Mutating a minibinder against a 4Fe4S-binding SPASM domain-containing protein

The target is a 4Fe4S-binding SPASM domain-containing protein.

Target sequence: MTSDEKLAFIKEVYRLKKIFPELNVTTNDPLKCLFRGKNDTGKEGELVFDGCGAAVITFNVNSDGVMTPCALLDVPMMRTFSLSIEEMNEQYRNNSIVRNMLEMNLKGKCGGCHLKYQCGGCRARALIQNNDLFGEDPHCWL

Starting binder: MKRRKKKYSLTFDASRGKLELSSDRPLSDDKKIALELLEKEAKKKMKSAKSPEDLLDLFFKAVKRFAKIIKN

All structures and binding effects here are computed, and none has been tested experimentally.

The first mutant carries K7R and L10E, and the model says the interface stays about as strong. Binder L10 lies against target V61 and hydrogen-bonds to it through the backbone. Neither E10 nor R7 holds a contact. Instead the binder shifts, and its K18 pairs with the target backbone at I57 and F59, which may compensate. The starting design remains the running best.

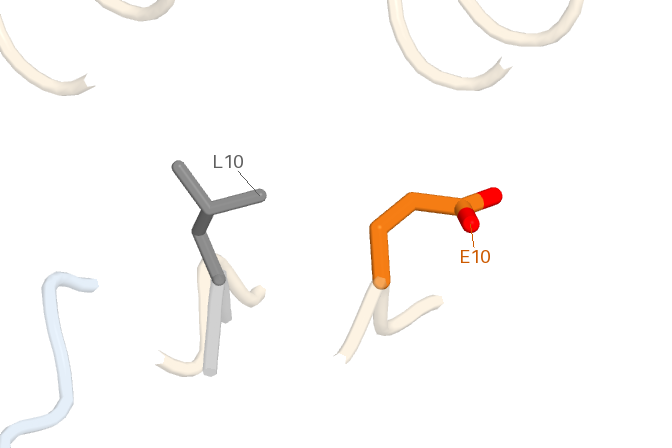
L10E with the old binder laid onto the new pose, old side chain gray and new orange; target residues, blue in these close-ups, are too distant to appear. Each close-up shows one of several predicted models, with close polar atoms joined by dashes; the discussion ignores those that don't recur across predictions.

As far as predicted binding goes, K7V with L56F is detrimental. Binder position 7 only grazes target S63 either way, and F56, in the second helix, meets target F59 and Y92 as leucine does. Binder T11 and F59 lose touch with target A71 and N60, respectively, so the rigid ring may unsettle the fit.

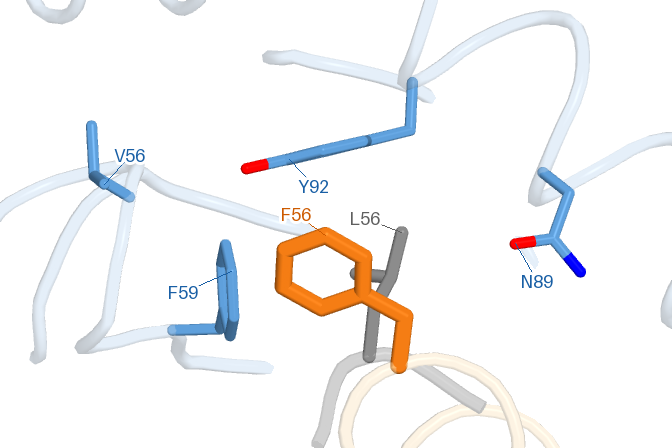
L56F with target V56, F59, N89 and Y92.

The binder with R4Q and A67M is predicted to underperform the running best. Position 4 makes no lasting contact before or after. Binder A67 rests against target F81, whereas methionine reaches toward target G65, and binder V63 loses F81 too. There is probably little room beside that ring.

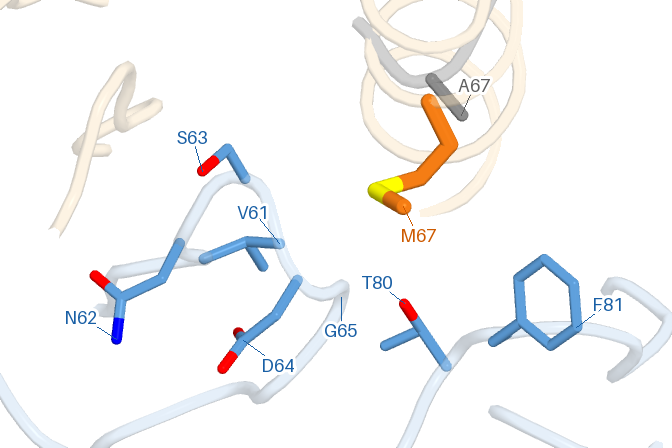
A67M with target V61 through G65, T80 and F81.

The L56N and F60Y variant is predicted to bind far less tightly. Binder F60 sits among target M67, I85, M88, N89 and Y92. Tyrosine loses M67 and Y92, N56 merely brushes leucine's former partners, and the pose shifts. Both mutations add polarity against a largely hydrophobic patch, a likely cause.

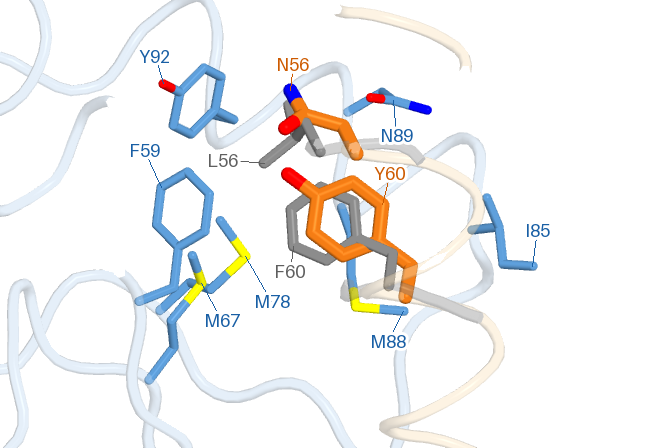
F60Y and L56N with target F59, M67, M78, I85, M88, N89 and Y92.

A14F with K64L is expected to leave binding about as it is. Binder F14 keeps the backbone bond to target I57 and also reaches target F59. L64 retains lysine's contacts with target I85 and M88 but cannot hydrogen-bond to the backbone of target F81 and L83. Gains and losses may cancel.

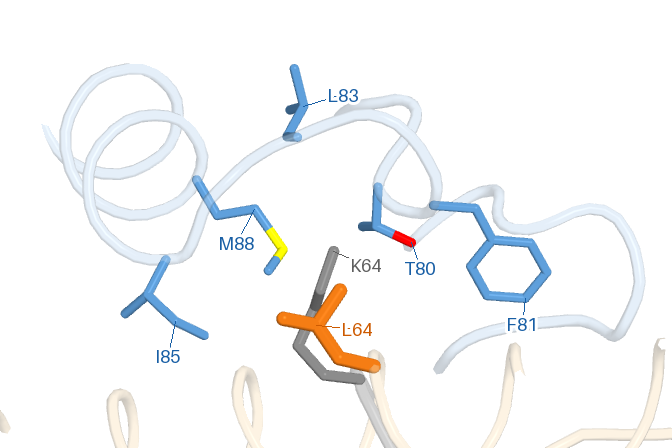
K64L with target T80, F81, L83, I85 and M88.

With R4K and K61Q in place, the binder plausibly binds the same in the model. Position 4 stays free, and glutamine only skims target I85, which binder K61 leans on. That contact seems dispensable.

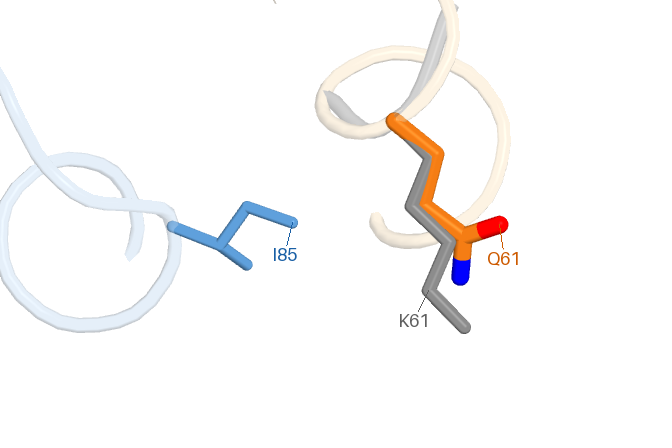
K61Q with target I85.

The model says R4G with Y8W leaves the interface about as strong. G4 makes no contact, and binder W8 touches target S63 and bonds to its backbone just as tyrosine does. A main-chain bond can readily survive an exchange of aromatic rings.

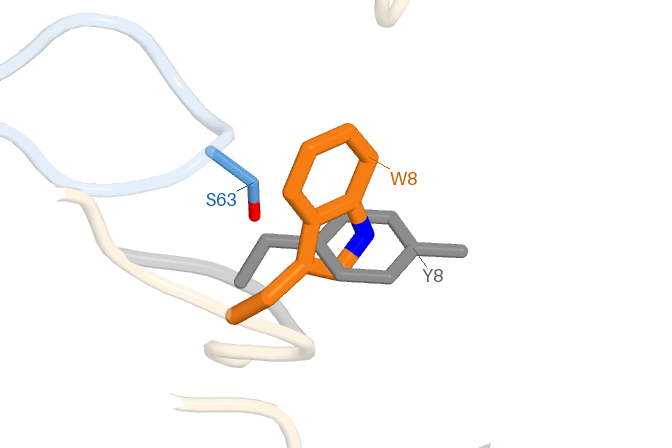
Y8W with target S63.

For predicted binding, A14V with V63Y is a step down. Binder V14 preserves alanine's contacts with target I57. Binder V63 nestles among target V61, T80 and F81; tyrosine gains a hydrogen bond to T80 but loses F81, and binder K64 loses its bond to the F81 backbone. The ring is probably too large here.

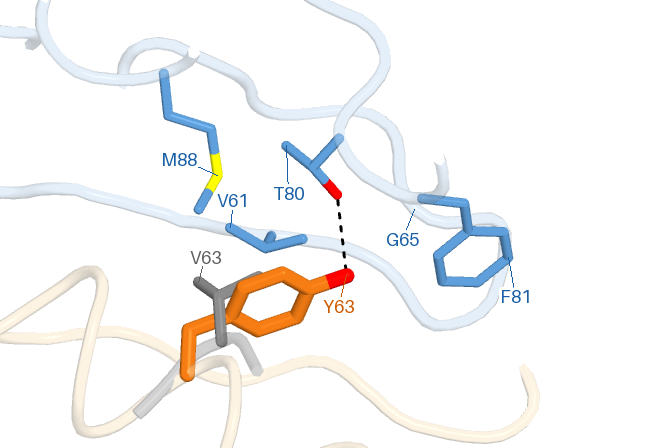
V63Y with target V61, G65, T80, F81 and M88.

The binder with L10V and F60V is predicted to fall far short of the running best. It moves to another site, where V10 pairs with the backbone of target N24 and T26, and V60 meets target E12. Shrinking hydrophobic side chains on both strand and helix probably leaves too little to hold the original pose.

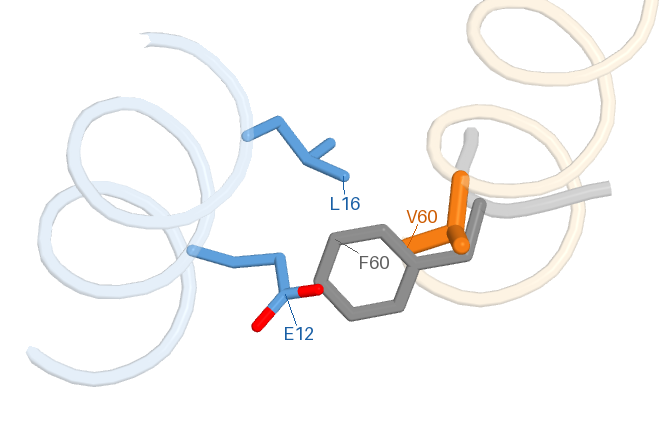
F60V with target E12 and L16, the old binder laid onto the new pose.

The R4H and L56R variant is computed to bind about as tightly as the running best. H4 is free. Binder R56 keeps leucine's contacts with target F59 and Y92, and both it and binder D57 hydrogen-bond to target N89. Arginine suits such a spot, with a greasy stem and a polar tip, but the like charge of nearby target R93 may offset the gain.

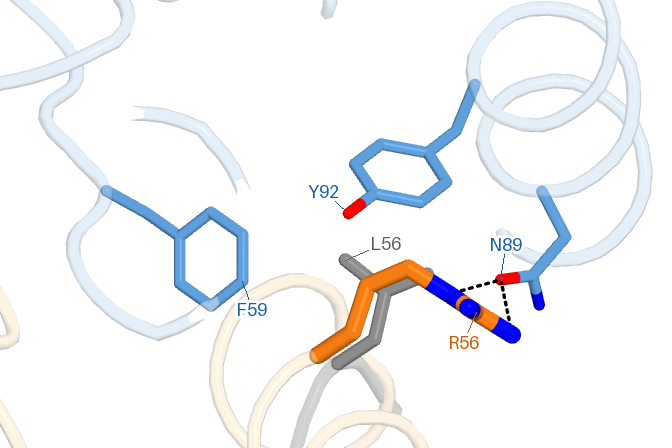
L56R with target F59, N89 and Y92.

L56Y with F59K is expected to weaken binding greatly. Binder F59 spans target F59, N60, V61 and M67, and lysine keeps only the first of these. Y56 retains target Y92 but loses target F59. Replacing a central ring with a charge is the likelier culprit, though the pair cannot be separated.

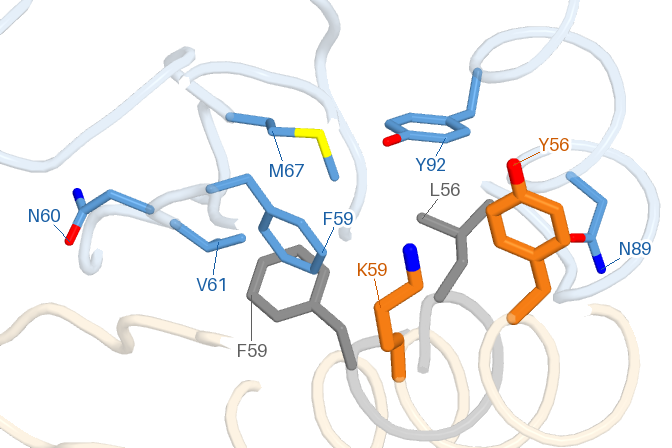
F59K and L56Y with target F59, N60, V61, M67, N89 and Y92.

With L56R and V63I in place, the binder plausibly binds better in the model. R56 and binder D57 again bond to target N89, while I63 keeps valine's contacts with target V61, T80 and F81. Since L56R brings no gain alongside R4H, isoleucine's extra carbon may help by filling this hollow, although V63I is not tested alone. Both mutations enter the running best.

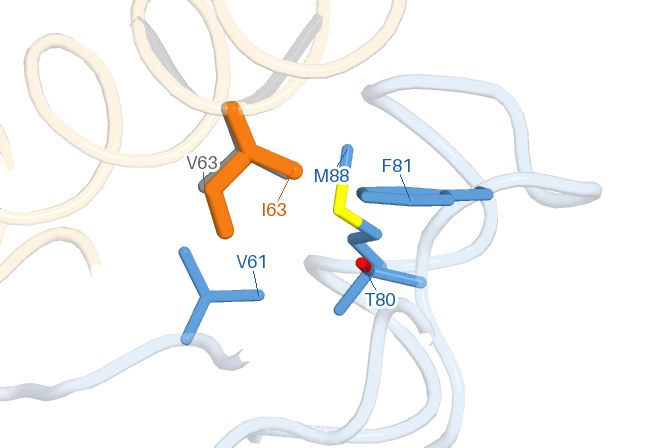
V63I with target V61, T80, F81 and M88.

The model says S9A with L10I weakens the interface. Binder position 9 only skirts target N60 through N62 either way. I10 keeps the backbone bond to target V61 but loses leucine's packing against it, and binder R56 slips off target F59. Branching close to the backbone may fit poorly here.

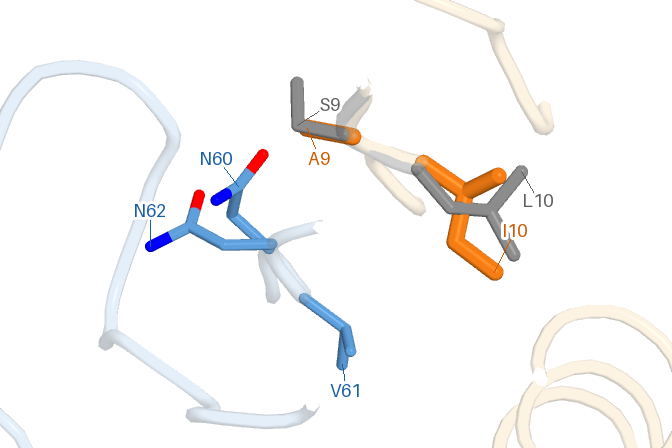
L10I and S9A with target N60, V61 and N62.

In terms of predicted binding, F12L with K71R is neutral. Binder L12 touches target F59 and bonds to its backbone as phenylalanine does, and position 71 stays clear of the target. Binder P52 gains target I57, while binder D57 and K64 lose their bonds to target N89 and F81. Neither mutation is kept.

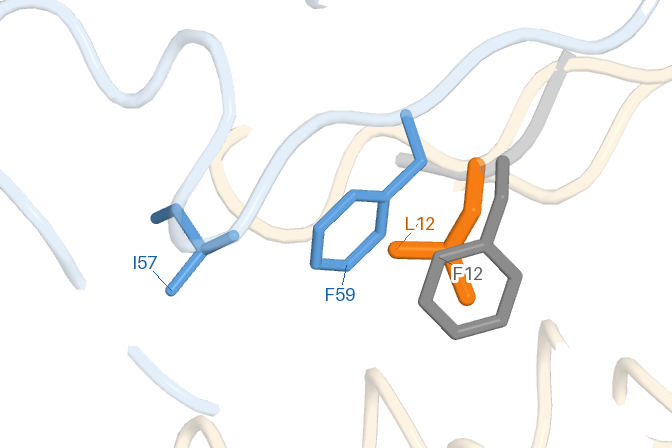
F12L with target I57 and F59.

The binder with F12L and S15R is predicted to outbind the running best. L12 behaves as before, and binder P52 now meets target V56 and I57. Binder S15 hardly reaches target I57, whereas arginine lies against target F49 and hydrogen-bonds to the backbone of target N28. Comparison with the previous mutant suggests that this longer reach supplies the gain. Both mutations are carried forward.

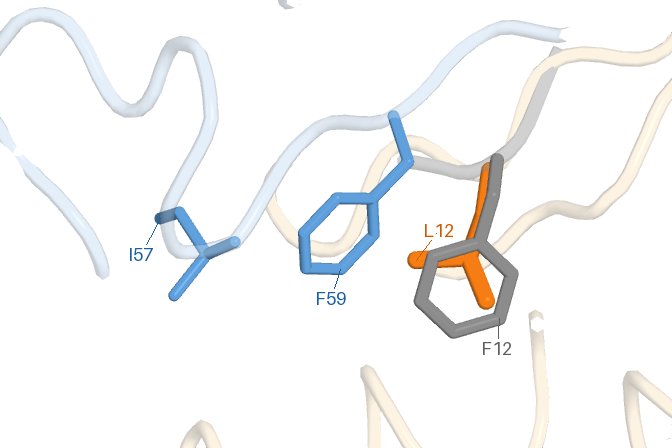
F12L with target I57 and F59.

The R4H and L12F variant is predicted to bind less tightly. In the running best, binder R4 now forms a salt bridge with target D74, which histidine loses. F12 keeps its contacts with target F59, but binder P52 leaves target V56 and I57, and binder R15 trades its bond to target N28 for one to G51. The smaller leucine may let this end sit closer, though either mutation could explain the loss.

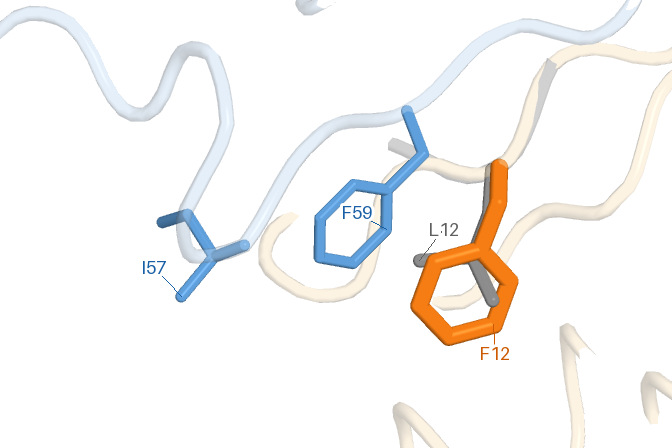
L12F with target I57 and F59.

The best design overall carries F12L, S15R, L56R and V63I, and is predicted to bind far better than the start.

Final binder: MKRRKKKYSLTLDARRGKLELSSDRPLSDDKKIALELLEKEAKKKMKSAKSPEDLRDLFFKAIKRFAKIIKN

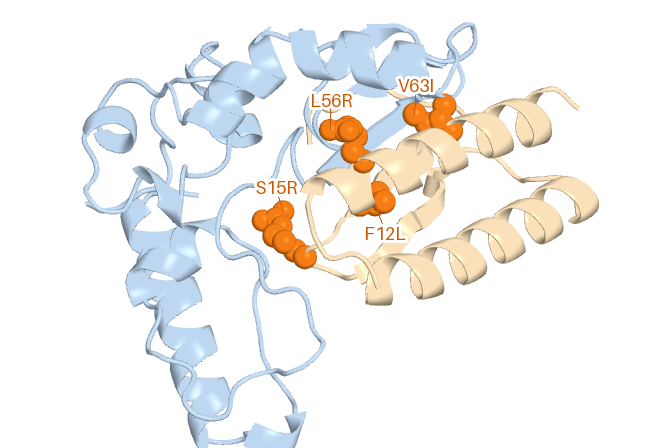
The final complex, target pale blue and binder pale orange, with side chains that differ from the start as orange spheres.

The predictions favor a binder whose positions 8, 10, 12 and 14 pair through the backbone with target S63, V61, F59 and I57. Leucine is preferred at 10 to hold that pose, and at 12 in the company of R15, which reaches target F49 and N28.

On the binder's helix, they favor phenylalanines at 59 and 60 against the hydrophobic surface around target V61, M67 and M88, with isoleucine at 63 and alanine at 67 beside target F81. Arginine at 56 combines packing with a bond to target N89, and R4 is worth keeping for target D74. The changes to avoid, all judged from paired mutations, are polar or smaller residues at binder 59 and 60, rings at 56 and 63, extra bulk at 67, and valine or isoleucine at 10.